The target is a type II toxin-antitoxin system HicB family antitoxin from Chloroflexota.

Target sequence: MQDTLHFHIERFDDDGVYYVVSGVEIALTTDGETLEEALRNLREAVELYFEGDNLPKLPKIEVNIEVTAEYA

Starting nanobody, numbered sequentially along the chain: QVQLVESGGGLVQAGGSLRLSCAASGRTSSLRVMGWFRQAPGKEREFVAAIISKSDNTYYADSVKGRFTISRDNAKNTVYLQMNSLKPEDTAVYYCAATKRHAIIVDVAEYYDYWGQGTQVTVSS

A model of the two together, with the target as the first chain:
């Protein structure tokens, strides 16, 4: 695994605004009603995922955001 | 508040296929992840596959990638596991699991709050 983890964020608004974050290299998902909430949940989840490891430094997180557009 | 019922297990020869179903009922609208775990005799329960609500992103254990496919029919709150190219090592009780949590390590059973009773899959050599 490289020093960088990749995540995808998708935005949905079919039932109110909602964001889902999914990891590429690790099986981790978070969500929130705002982008800030989803990213905060992401940072916390990554910290927990590596808590028991002897890593000198947590991996860099890169996030790709996809926004779903719909005709109303 | 959520009930999960598995079906589709059985006996099959190596190289064969089975399709498992997991029907979710009750207060299912806020489920975030549904997935499958399995437990062989004398072994710990292990992750098989999961699907993420809304995004339909999927995750698989390395031992099943390319052979198993998880899918979902949200209209029925049903998750499927298509198991192809079955091996004797796939013999286990398969459990459906689900969670409403907002942050999940998908392959860790502790994060799943709802569990089915399991369905037996037996792959003969």
């Amino acid at each position: 695994m490289q020093d960088t983890l990749h995540f995808h964020i998708e935005r949905f608004d079919d039932d109110g605004v909602y964001y889902v974050v999914s990891g590429v290299e690790i099986a981790l998902t978070t969500d929130g009603e705002t982008l800030e909430e989803a990213l905060r949940n992401l940072r916390e989840a990554v910290e927990l995922y590596f808590e028991g490891d002897n890593l000198p430094k947590l991996p860099k997180i890169e996030v790709n955001i996809e926004v779903t557009a719909e005709y109303a | 508040q959520v009930q999960l019922v598995e079906s589709g297990g059985g006996l099959v020869q190596a190289g064969g296929s089975l399709r498992l179903s997991c029907a979710a009922s009750g207060r299912t609208s806020s489920l975030r992840v549904m997935g499958w775990f399995r437990q062989a005799p004398g072994k710990e329960r292990e992750f098989v596959a999961a699907i993420i609500s809304k995004s339909d992103n999927t995750y698989y254990a390395d031992s099943v990638k390319g052979r198993f496919t998880i899918s979902r029919d949200n209209a029925k709150n049903t998750v499927y596991l298509q198991m192809n190219s079955l091996k004797p090592e796939d013999t286990a009780v398969y459990y459906c699991a689900a969670t409403k949590r907002h942050a999940i390590i998908v392959d860790v059973a502790e994060y799943y709050d709802y569990w089915g009773q399991g369905t037996q899959v037996t792959v003969s050599s």

None of these binders has been made or assayed, so all structures and effects on binding are computed predictions.

Q: In the binder's CDR3, H102 hydrogen-bonds to target D31, I105 rests against target Y49, and V106 contacts target A27 and T29. What do H102Y, I105Y and V106F do together?

A: The modelled interface deteriorates sharply, and the starting nanobody remains the current lead. The variant cannot be placed reliably on the target. The larger rings may crowd the interface, but no single swap can be blamed.

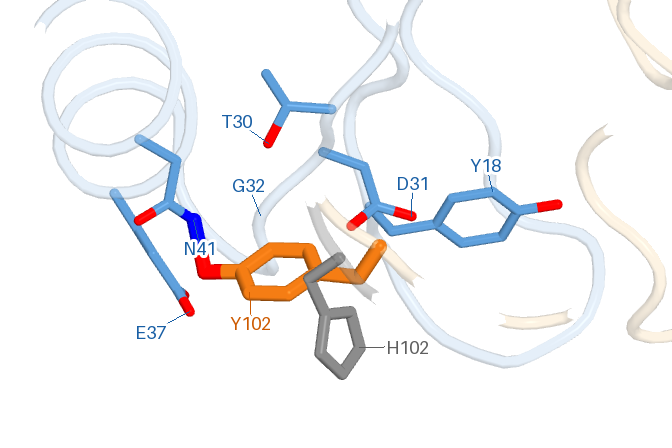
H102Y near target T30, D31 and E37, with the old side chain gray, the new one orange and target residues blue. Only one of the repeated predictions is pictured each time, with dashes for its possible hydrogen bonds; only those that persist from model to model count as bonds in the text.

Q: Y59 in CDR2 hydrogen-bonds to the backbone of target G23 and leans on target A27. How does Y59W fare?

A: Predicted binding is about the same, so tyrosine stays. Tryptophan loses the hydrogen bond but touches target S22 as well as A27, which may offset the loss.

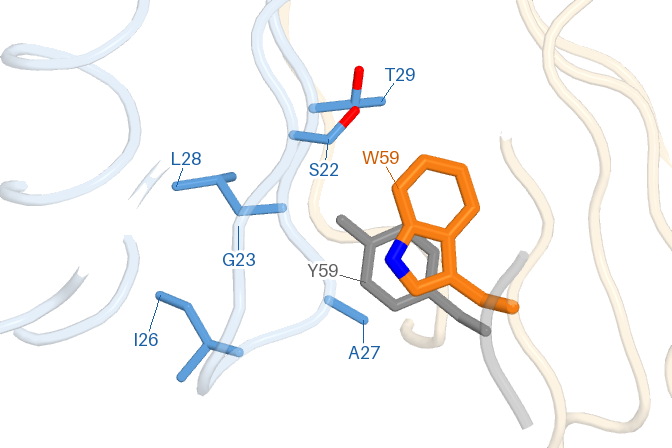
Y59W beside target S22, G23 and A27.

Q: A103 in CDR3 sits against target T30. What follows from A103I?

A: The modelled interface improves greatly, making this design the current lead. Isoleucine still touches T30 and reaches N41, E44 and A45 on a target helix, while binder I105 and V106 gain contact with target L28. The larger hydrophobic side chain probably fills space between strand and helix that alanine leaves empty.

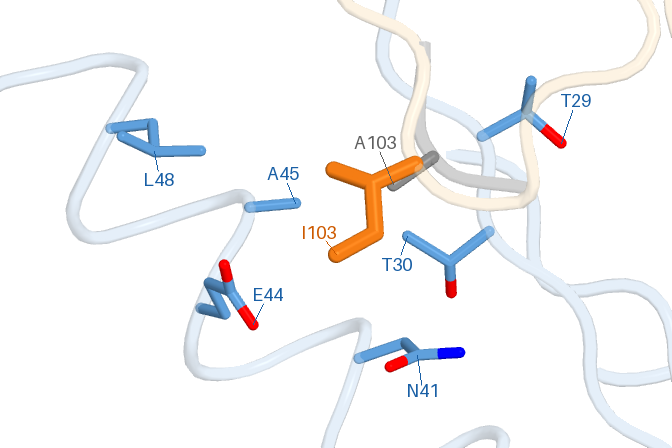
A103I among target T30, N41, E44 and A45.

Q: Binder I104 lies against target T29, and their backbones are hydrogen-bonded. What does I104G do?

A: It is predicted to impair binding and is dropped. The backbone bond survives, but the packing against T29 disappears. Binder V106 also loses target L28, though binder D107 gains target A27. Glycine has no side chain to bury and may make the loop too flexible.

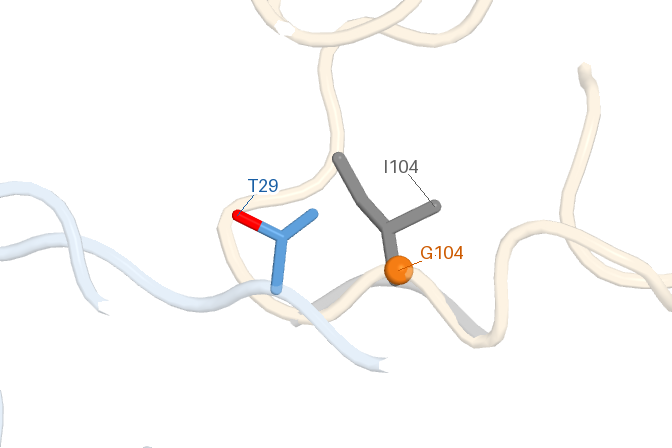
I104G next to target T29.

Q: Binder Y59 contacts target A27 and bonds to the backbone of target G23. What is the effect of Y59F?

A: The modelled interface deteriorates, so tyrosine is kept. Phenylalanine retains the A27 contact but lacks the hydroxyl needed for the bond. Unlike tryptophan, it adds no contact in return, which may explain why the two fare differently.

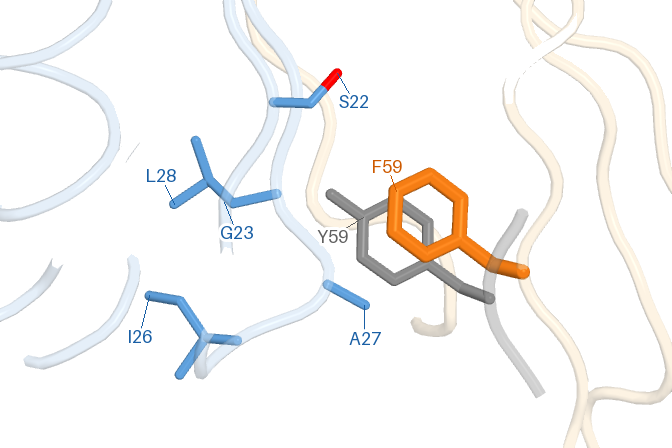
Y59F with target S22, G23 and A27.

Q: Binder I104 meets target T29 through both backbone and side chain. How does I104V compare?

A: This swap is predicted to improve binding and joins A103I in the current lead. Valine makes the same contacts, so they do not explain the gain. Perhaps a compact, branched side chain suits this strand pairing, covering T29 as glycine cannot, with less bulk than isoleucine.

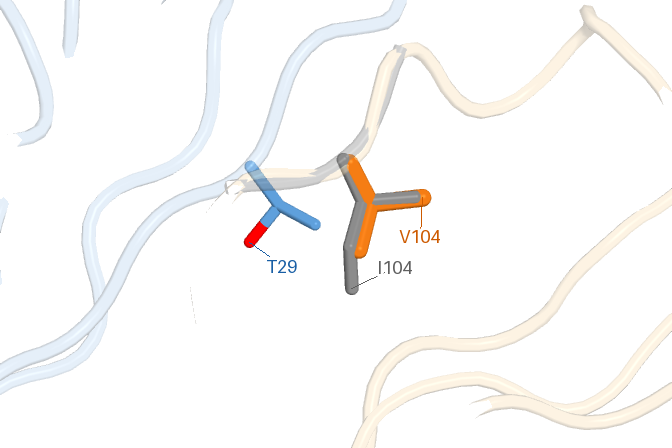
I104V alongside target T29.

Q: S55 in CDR2 only grazes target E10, F12, V20 and S22. What happens with S55R?

A: Predicted binding is impaired, and serine stays. Although the acidic E10 is nearby, arginine finds no stable partner on the target. Its long, charged side chain may fit poorly on this partly hydrophobic surface.

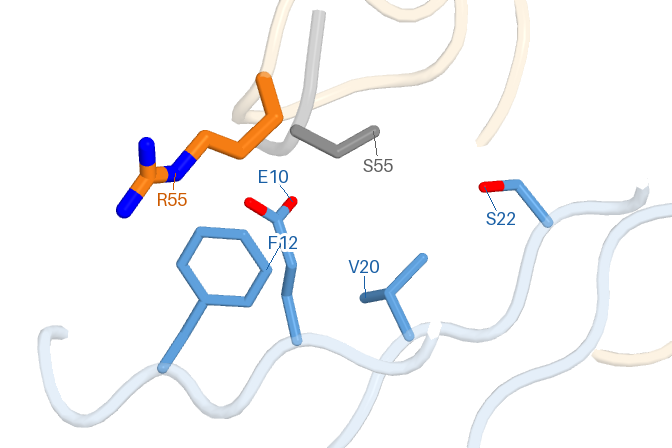
S55R near target E10, F12, V20 and S22.

Q: D107 in CDR3 brushes target A27. What comes of D107Y?

A: The modelled interface deteriorates, leaving the current lead unchanged. Tyrosine rests against target A27 and Y49 and hydrogen-bonds to the latter, but binder V106 loses contact with target L28 and T29. Accommodating the ring seems to cost more next door than it gains.

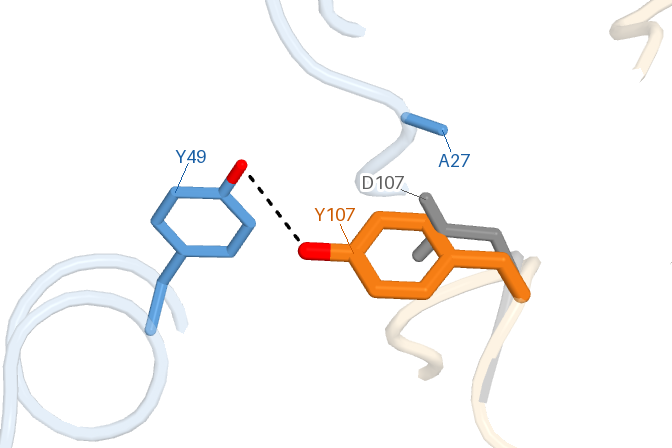
D107Y with target A27 and Y49.

Q: R32 in CDR1 touches target D31 and forms a salt bridge with it. What does R32K do?

A: The modelled interface holds about level, and arginine is retained. Lysine preserves both the contact and the salt bridge, suggesting that positive charge matters more here than the group carrying it.

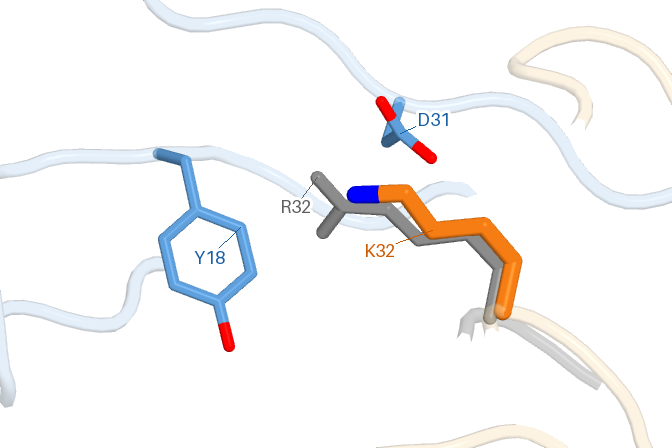
R32K beside target Y18 and D31.

Q: Binder V106 pairs its backbone with target A27 and lies across target A27, L28 and T29. How does V106I fare?

A: Predicted binding hardly changes, so the current lead keeps valine. Isoleucine makes the same contacts, and its extra carbon appears to be tolerated without adding much.

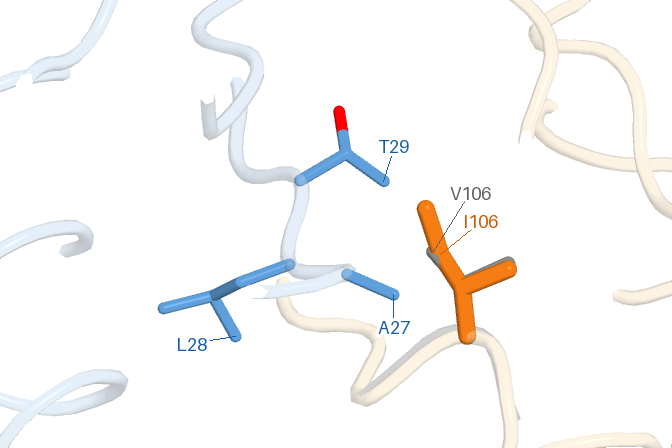
V106I against target A27, L28 and T29.

Q: Binder I105 nestles against Y49 in a target helix. What is the result of I105T?

A: The swap is predicted to impair binding and is set aside. Threonine still touches Y49, but binder V106 loses target L28. A smaller, more polar side chain is probably a poorer match for this hydrophobic patch.

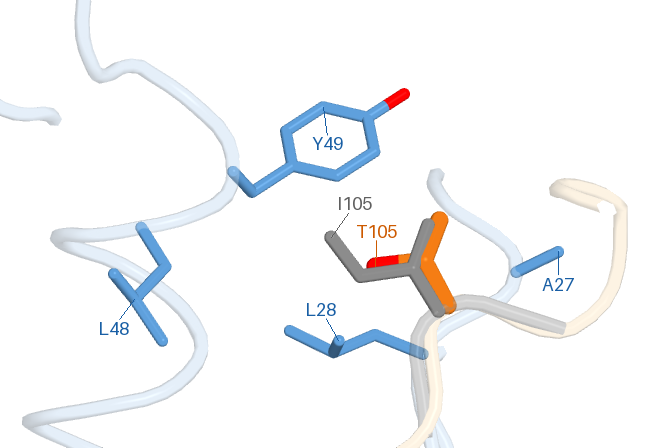
I105T among target A27, L28, L48 and Y49.

Q: Binder R32 forms a salt bridge with target D31, binder Y59 contacts target G23 and A27, and binder I103 spans target T30 and the helix. What do R32N, Y59H and I103T do together?

A: The modelled interface deteriorates severely, and none is kept. N32 loses the salt bridge, H59 loses the bond to G23, and T103 hydrogen-bonds to T30 but no longer reaches the helix. Binder K54 also shifts from target F12 and D14 to D31, while binder H102 loses its backbone bond to D31. Any of these losses could contribute, and their shares cannot be separated.

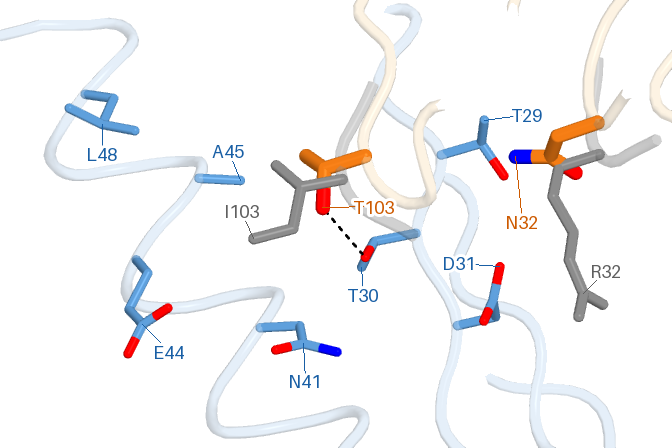
I103T and R32N with target T30, D31, N41, E44 and A45.

Q: K54 in CDR2 touches target F12, D14 and Y18, forming a salt bridge with D14. What happens with K54I?

A: Predicted binding is impaired, so lysine stays. Isoleucine contacts target F12, Y18 and V20, and binder H102 gains a hydrogen bond to Y18. These contacts apparently fail to make up for the lost charge pairing.

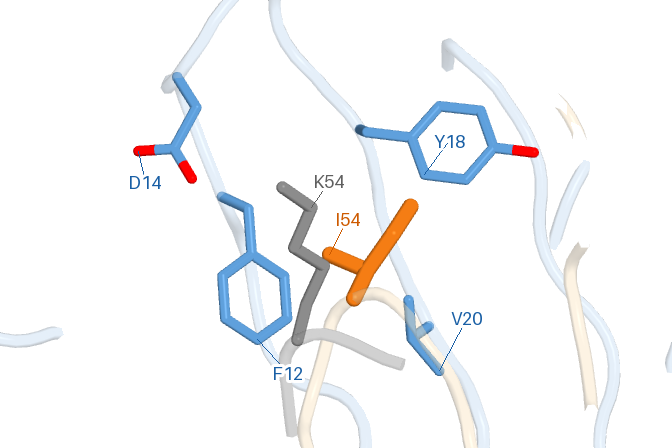
K54I near target F12, D14, Y18 and V20.

Q: V33 in CDR1 makes only glancing contact with target T29. How does V33F compare?

A: It is predicted to impair binding greatly and is discarded. No reliable bound arrangement emerges, so contacts cannot explain the result. The bulky ring may collide with the target or displace the binder's own loops.

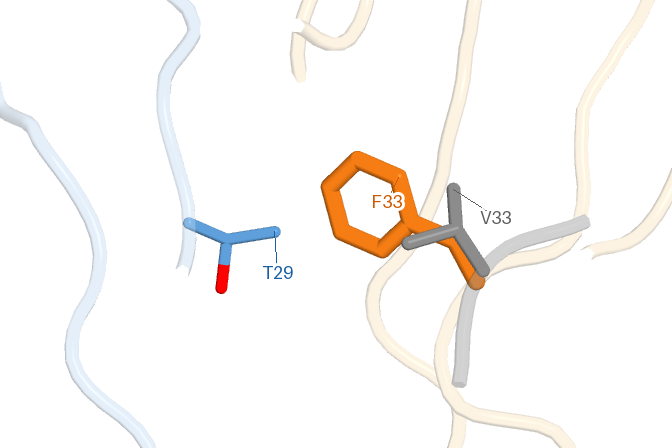
V33F next to target T29.

Q: In CDR3, H102 bonds to target D31, V106 lies along target A27 to T29, and V108 has no lasting contact with the target. What follows from H102R, V106I and V108R together?

A: The modelled interface improves, and all three enter the current lead. R102 gives up the backbone pairing with D31 but gains a backbone hydrogen bond to target T30 and salt bridges with target D31 and E37. R108 leans on target Y49 and bonds to its backbone, while I106 keeps valine's contacts.

Elsewhere, binder K54 bonds to target Y18 and binder I105 reaches target L48, though binder I103 loses target T30 and N41. Since V106I alone is neutral, the arginines are the likelier source of the gain, but neither is tested separately.

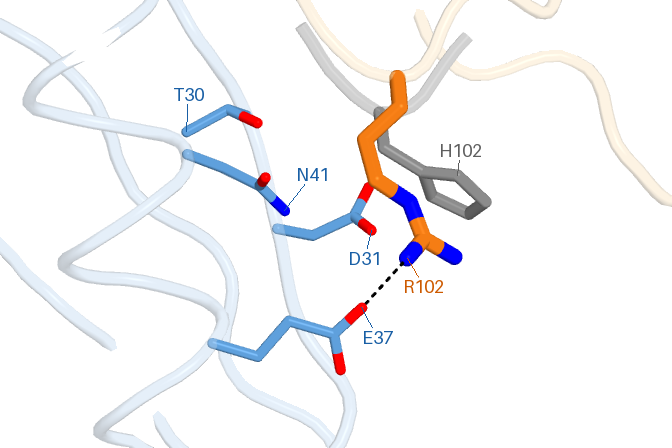
H102R among target T30, D31, E37 and N41.

Q: Binder R102 pairs with target D31 and E37, binder I103 touches target E44 and A45, and binder V104 meets target T29. What is the combined effect of R102K, I103V and V104I?

A: The modelled interface deteriorates markedly, and the current lead stands. K102 keeps the salt bridges and the bond to target T30 but no longer packs against D31. V103 touches only A45, I104 keeps valine's contacts, and binder I105 loses target L48. Looser packing and the reversal of the earlier gain at 104 may both contribute, but this design cannot distinguish them.

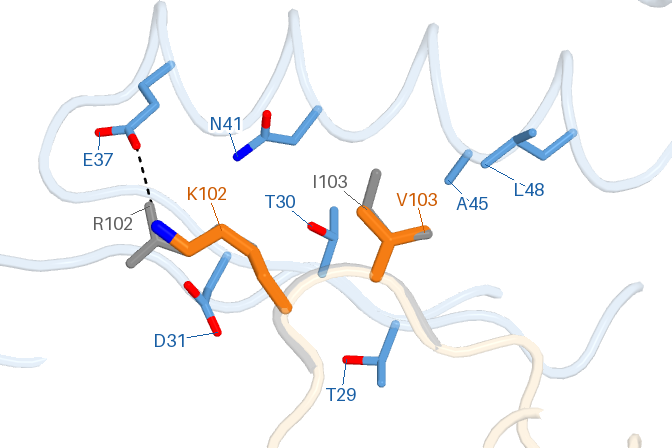
R102K and I103V with target T30, D31, E37 and A45.

The best design overall carries H102R, A103I, I104V, V106I and V108R. Its interface is modelled with confidence, and its predicted binding is greatly improved over the start.

Final sequence: QVQLVESGGGLVQAGGSLRLSCAASGRTSSLRVMGWFRQAPGKEREFVAAIISKSDNTYYADSVKGRFTISRDNAKNTVYLQMNSLKPEDTAVYYCAATKRRIVIIDRAEYYDYWGQGTQVTVSS

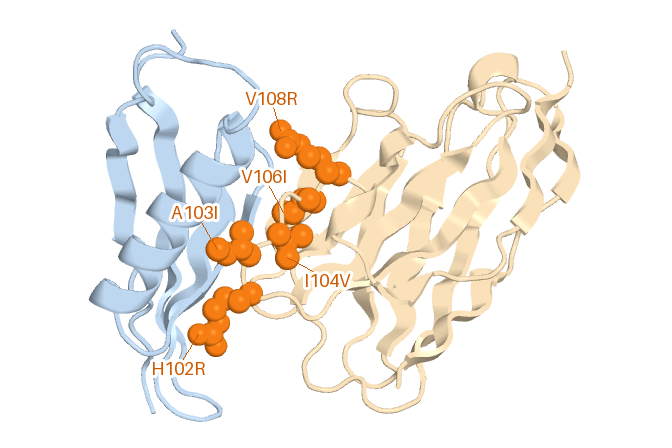
The whole final complex, with the target pale blue, the binder pale orange and side chains that differ from the start as orange spheres.

Against this target, the predictions favor a CDR3 that runs along target A27 to D31, anchored by backbone hydrogen bonds from binder positions 104 and 106. Its central side chains should be branched and hydrophobic: isoleucine at 103 to reach the target helix, valine at 104 against target T29, isoleucine at 105 against target L48 and Y49, and valine or isoleucine at 106.

Around this core, they favor positive charges facing the target's acidic residues: arginine or lysine at binder position 32 for target D31, and lysine at 54 for target D14. Arginines at 102, facing target D31 and E37, and at 108, facing target Y49, are supported only in combination. Binder position 59 suits tyrosine, which bonds to the backbone of target G23, with tryptophan about equal.

The predictions argue against phenylalanine at binder positions 33 or 59, isoleucine at 54, arginine at 55, tyrosine at 107, and larger aromatic rings at 102, 105 and 106 together. They also disfavor thinning the hydrophobic core with glycine at 104 or threonine at 105.